Substitutions in a minibinder against Lmo0101

Target, the Lmo0101 protein from Listeriaceae (possibly a single domain of it): MKKLNELSKSDLLLIFQALSDPIRLDIFLCLLKSKEKRFSGTTYNISKSTMSHHIKLLKEAKLINLRKEGTTHIYSVNQELVSLISHFFEECGEKDE

Starting design, a 93-residue minibinder: SKELIKELVEAFEKFLKSANELAEKYLKSGNIEEGIGYLMALTFGKNVLAEFVAESEGELSEEEIEELENLIDYFTRELNEFRKKVKEKAKSQ

Modelled complex:
């Protein structure tokens, strides 16, 4: 089923570019698995400013959301976007065996 | 446009490199479940690229289509090789 016409080619490029970094890709895949998670620069051995930059890029691609609980930042995937692209994560193994 | 295709190819190649780096890291550490996560990332990249080619076929030259199809084939081979590594690692642990 084609879903790309619900996302522009530019939107898809932005998503792909946001995931083209090992740290950002790891953040997104962890959130897909865990639904919500706290992250900090110490998780990835990077500065707070570098971590904030990664988060900004993921948010601009609409891949993740941020909410605050006290002094803690809680990250989660954007479920509306994920539902639009979720079939791209499916393996074709069922058709092949 | 040609500029969008070029940017997409560059982003896709960097995405593949990023996924391979994380896959290698997690396989070396013995974290098989995270390695499977990067199998999903490779599948994502392949499926997105295949869909882009299918929707853009009338806008692409034969040369651009061939370049993108070669990239899809490369991605498919990497995915298959990675599945083997994950299975082998799981057996040895």

The site is a largely hydrophobic patch that includes target Leu13, Phe16, Leu19, Leu25, Leu29, Phe88 and Phe89, with target Lys9, Ser20, Asp26 and Glu91 around its edge. The starting design lays helices 1 and 2 across it. All structures and outcomes here are model predictions, and none has been tested experimentally. Each mutant is made from, and compared with, the best design so far, called the reference.

In the L22I+E51F mutant, predicted recognition of the target is poorer than in the reference. Leu22 in binder helix 1 rests against target Pro22, Leu25 and Asp26, whereas isoleucine reaches only Leu25. In helix 2, Phe51 keeps the glutamate's contacts with target Leu4 and Phe88 and trades Lys2 for Leu12. Binder Tyr26 and Tyr38 also lose their hydrogen bonds to target Asp26. The thinner packing around position 22 may contribute, but the two substitutions cannot be separated.

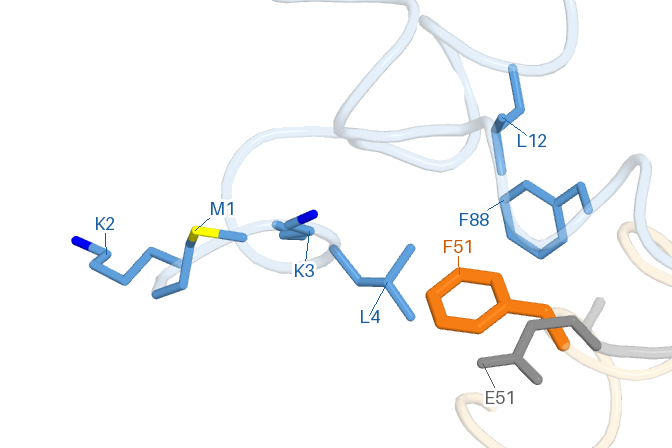
E51F beside target Lys2, Leu4, Leu12 and Phe88, with the old side chain in gray, the new one in orange and target residues in blue. Throughout, dashed lines are the polar contacts of just the one model drawn; the text follows the consensus of the predictions, so the two can differ.

With S18V, the model expects the binder to hold the target better. Ser18 in binder helix 1 hydrogen-bonds to the backbone of target Ser20 and Asp21. Valine gives up those bonds and packs against target Ser20, Asp21 and Pro22. A small nonpolar group seems to suit this spot, perhaps because it covers the proline ring while the exposed backbone can bond to water instead. S18V becomes the reference.

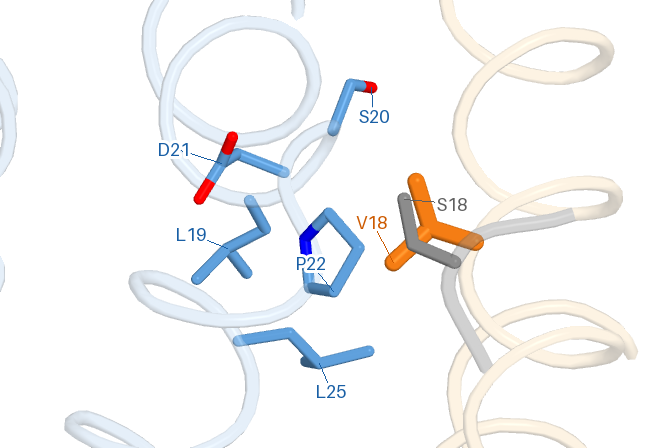
S18V beside target Ser20, Asp21 and Pro22.

If M40R+E51A is built into this binder, the target is predicted to find it a far looser partner. Met40 in binder helix 2 lies on target Leu29 and Phe89. Arginine leaves both for target Leu32, touching it and hydrogen-bonding to its backbone. Ala51 keeps target Leu4 but loses Phe88, and binder Phe44 moves off target Phe16. Placing a charge against the hydrophobic patch is a plausible cause, although this pair does not isolate it.

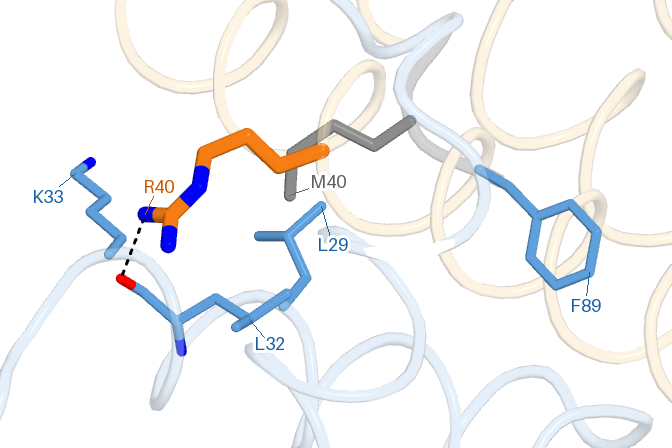
M40R beside target Leu29, Leu32 and Phe89.

For E64Q+R83L, predicted affinity goes up. Both positions lie in binder helix 3. Residue 64 has no steady contact with the target as either glutamate or glutamine, and Leu83 gives up the salt bridge from Arg83 to target Glu91 without replacing it. Binder Val18 also loses touch with target Ser20 and Asp21. The contacts do not explain the gain, though the salt bridge is evidently dispensable here. Both substitutions join S18V in the reference.

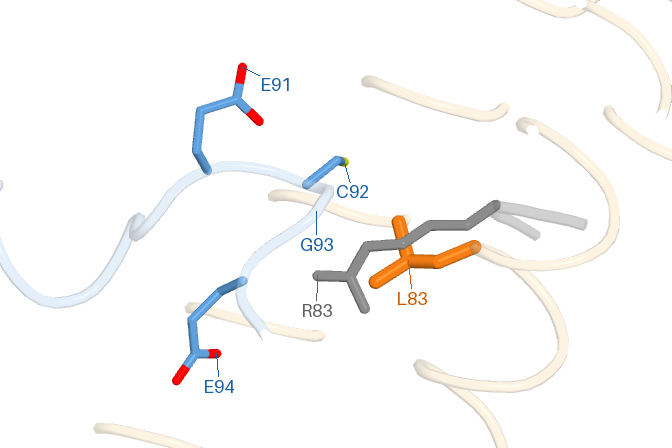
R83L near target Glu91, Cys92 and Glu94.

Judged against the reference, F12Y+K46R confers greatly diminished predicted binding. The model cannot place this mutant on the target with confidence, so its contacts are unknown. In the reference, Phe12 of binder helix 1 meets target Phe16, while Lys46 of helix 2 makes no lasting contact. Tyrosine may force a hydroxyl into tight nonpolar surroundings, but a role for the arginine cannot be excluded.

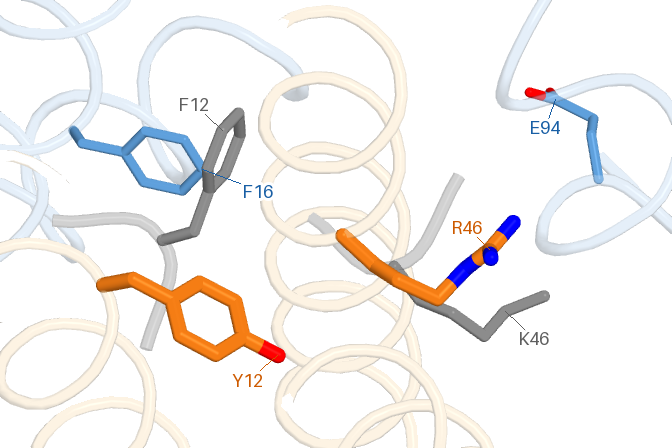
F12Y+K46R with target Phe16 and Glu94.

Mutant L4E+F15S is classed by the model as strongly affinity-lowering. It too has no reliable bound arrangement. In helix 1 of the reference, Leu4 touches target Lys9 and Leu13, and Phe15 covers target Phe16, Leu19 and Leu25. One substitution puts a charge in place of a leucine and the other shrinks a large ring to a small polar group, so together they probably strip away much of this helix's hydrophobic grip.

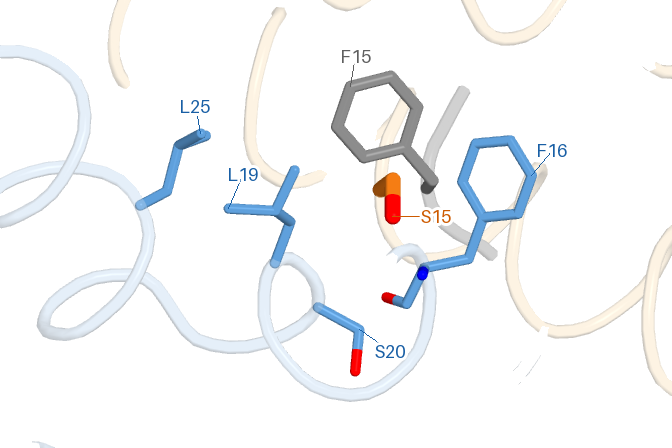
F15S beside target Phe16, Leu19, Ser20 and Leu25.

In the F52I mutant, predicted recognition of the target is far poorer than in the reference. Phe52 in binder helix 2 lies against target Lys9, which isoleucine only grazes, and the salt bridge from binder Glu59 to that lysine disappears. The flat ring probably supports the lysine's long side chain and positions it for the glutamate. A shorter, branched residue apparently cannot, even though it is also hydrophobic.

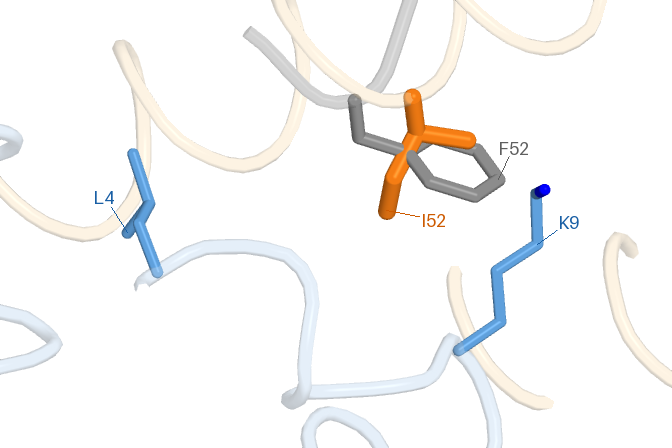
F52I beside target Leu4 and Lys9.

With L8K+A41G, the binder is expected to hold the target much less well. No trustworthy complex emerges. In the reference, Leu8 of helix 1 sits against target Lys9, Leu12 and Leu13, and Ala41 of helix 2 fits against target Leu25 and Leu29. Lysine would bring a positive charge next to a target lysine and leucines, while glycine removes a packing methyl group and tends to loosen helices. Either could be responsible.

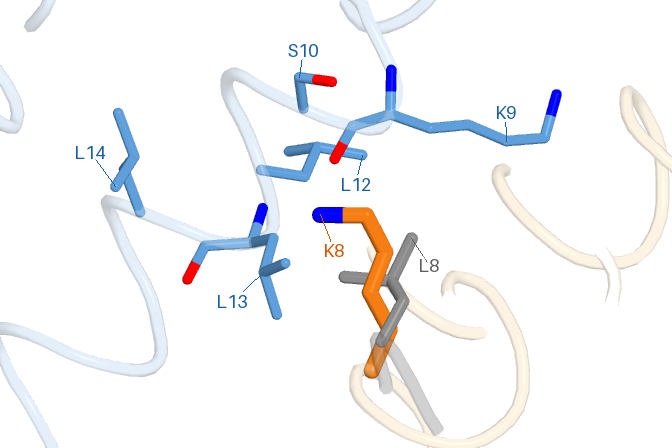
L8K, laid onto the earlier design's pose, beside target Lys9, Leu12 and Leu13.

If K14L is introduced, the target is predicted to find the binder a much looser partner. Residue 14 in binder helix 1 touches target Ser20 as either lysine or leucine, and binder Val18 regains contact with that serine. These contacts do not account for the drop. A charged side chain may simply suit this polar edge better than a hydrophobic one.

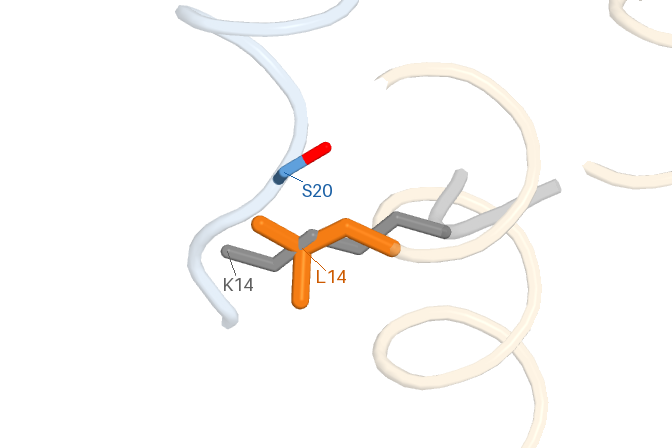
K14L beside target Ser20.

For S56D, predicted affinity falls sharply. Ser56 in binder helix 2 only brushes target Lys9, and aspartate, despite its complementary charge, forms no steady contact with the target. So small a contact change explains little. Another negative charge beside binder Glu55 and Glu59 may be unfavorable, particularly since it finds no partner.

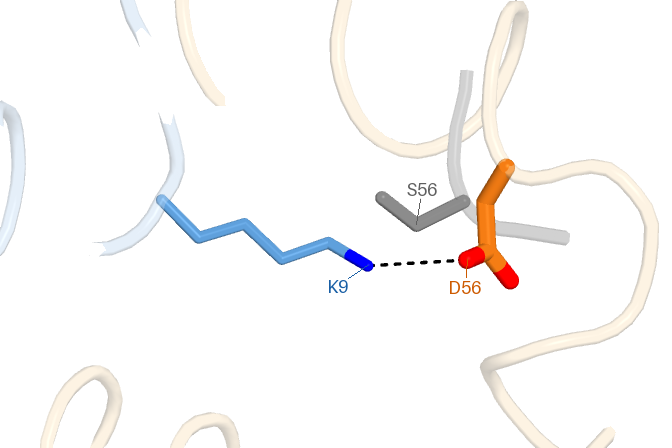
S56D near target Lys9.

Compared with the reference, F44L confers much weaker predicted binding. Phe44 in binder helix 2 sits among target Phe16, Ile85, Phe88 and Phe89, and its backbone hydrogen-bonds to that of Phe88. Leucine keeps only the Ile85 contact, and binder Ala41 loses target Leu25. This single substitution suggests that the aromatic pocket needs a large ring to fill it.

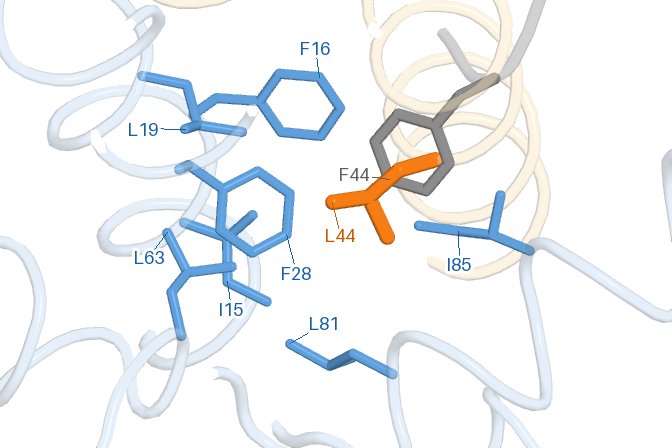
F44L beside target Phe16, Leu19, Phe28 and Ile85.

Mutant S56N is classed by the model as affinity-preserving. Asparagine turns the glancing contact of binder Ser56 with target Lys9 into a hydrogen bond, but an exposed bond like this competes with water and may be worth little. Because asparagine is close to aspartate in size, the result also points to charge as the likely trouble with S56D. The reference is unchanged.

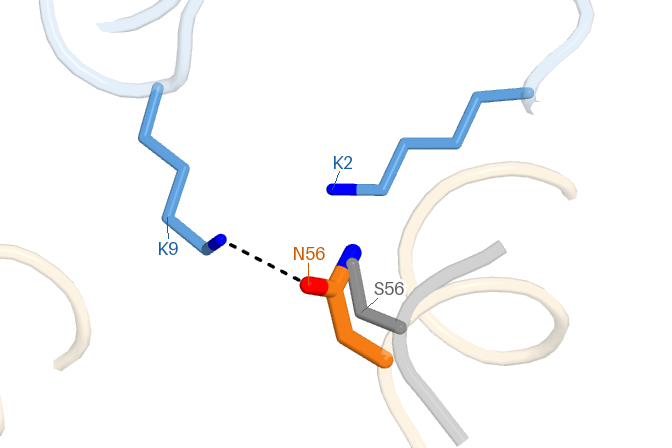
S56N near target Lys2 and Lys9.

In the E7D+L22M mutant, predicted recognition of the target is improved over the reference. Both substitutions are in binder helix 1 and keep their partners, Asp7 against target Leu13 and Met22 against target Pro22. Elsewhere, binder Ala11 gains a backbone hydrogen bond to target Ser20, binder Val18 touches that serine again, and binder Lys46 forms a salt bridge with target Glu91. The binder may seat a little differently, though both Ser20 contacts also appear in the much weaker F44L mutant. Neither substitution can be credited alone, and both enter the reference.

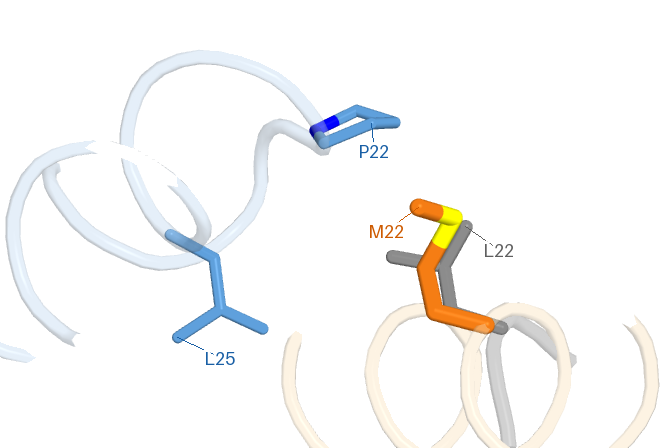
L22M beside target Pro22 and Leu25.

With F12A+A54E, the binder is expected to hold the target less well. Binder Ala12 still touches target Phe16, and position 54 in helix 2 makes no steady contact before or after. The binder shifts, however. Its Leu8 moves from target Lys9 and Leu13 to Phe16, and its Phe44 leaves target Phe16 for Phe28. The helices may be settling into the space vacated by the ring, although a contribution from Glu54 remains possible.

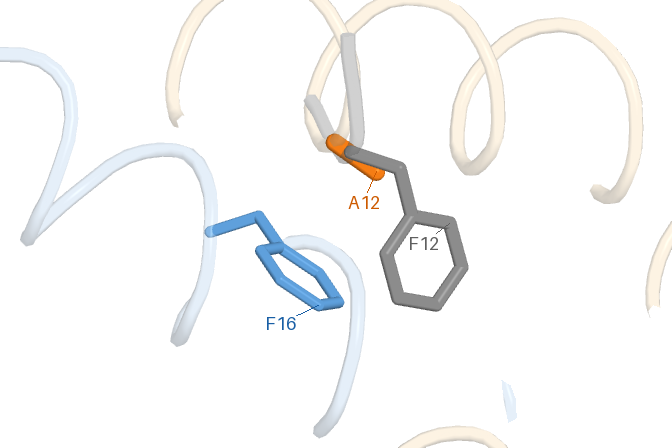
F12A beside target Phe16.

If T43Y is added, the target is predicted to find the binder a looser partner. Thr43 in binder helix 2 rests on target Phe89. Tyrosine instead reaches target Phe88 and Cys92 and hydrogen-bonds to Glu91. Meanwhile, binder Lys46 loses its salt bridge to target Glu91, binder Asn47 its hydrogen bond to the target Glu90 backbone, and binder Glu51 its contact with target Lys2. The new contacts apparently do not repay the ones displaced.

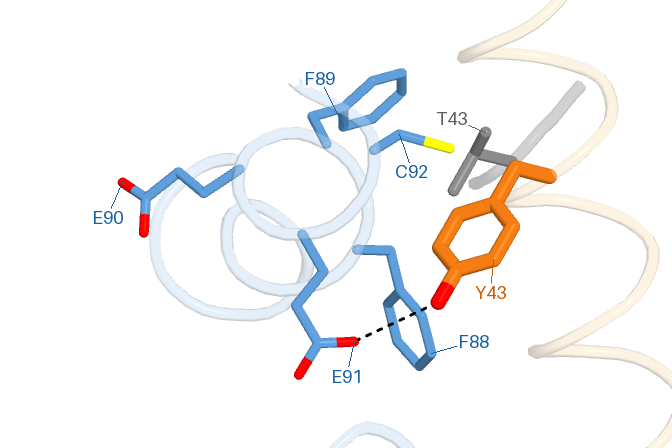
T43Y beside target Phe88, Phe89, Glu91 and Cys92.

For T43Y+E51A, predicted affinity stays about level with the reference. Here binder Tyr43 lies on target Phe89, as threonine does. Binder Ala51 keeps target Leu4 and Phe88 but lets go of Lys2 and Lys3, and the bonds from binder Lys46 to target Glu91 and from binder Asn47 to target Glu90 are again absent. E51A thus appears to offset the cost of T43Y, perhaps by letting the ring settle differently. This also makes arginine the likelier problem in M40R+E51A, although the backgrounds differ. The pair is not carried forward.

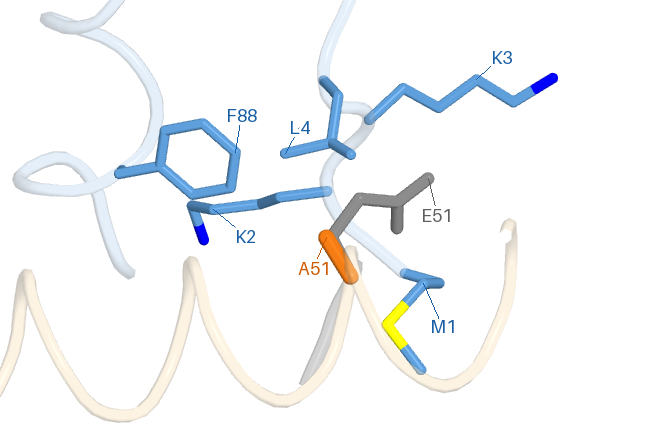
E51A beside target Lys2, Lys3, Leu4 and Phe88.

The best design overall is E7D+S18V+L22M+E64Q+R83L, which has a confidently modelled interface and is predicted to bind far better than the starting design.

Final sequence: SKELIKDLVEAFEKFLKVANEMAEKYLKSGNIEEGIGYLMALTFGKNVLAEFVAESEGELSEEQIEELENLIDYFTRELNEFLKKVKEKAKSQ

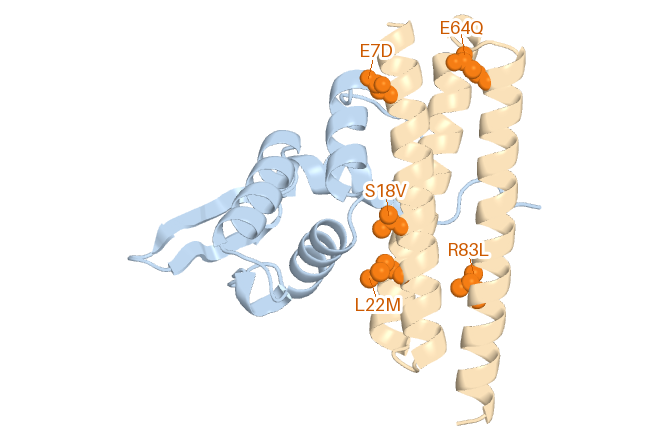
The whole final complex, with the target in pale blue, the binder in pale orange and the side chains that differ from the start as orange spheres.

Taken together, the predictions favor a binder that keeps the target's hydrophobic patch covered. The clearest requirements are an aromatic ring at binder position 44, among target Phe16, Phe88 and Phe89, and another at 52, supporting target Lys9 next to binder Glu59. Near target Pro22, valine is preferred to serine at binder position 18, and methionine fits at 22. Binder Leu4, Leu8, Phe12, Phe15, Met40 and Ala41 supply much of the remaining nonpolar surface and are best kept, although the evidence for each comes from paired substitutions.

At the rim, the predictions favor lysine at binder position 14, threonine at 43 and a small, neutral polar residue at 56. They argue against shrinking the aromatic anchors, placing charges on the hydrophobic face, putting leucine at 14 or aspartate at 56, and assuming that an extra hydrogen bond or salt bridge will make a better design.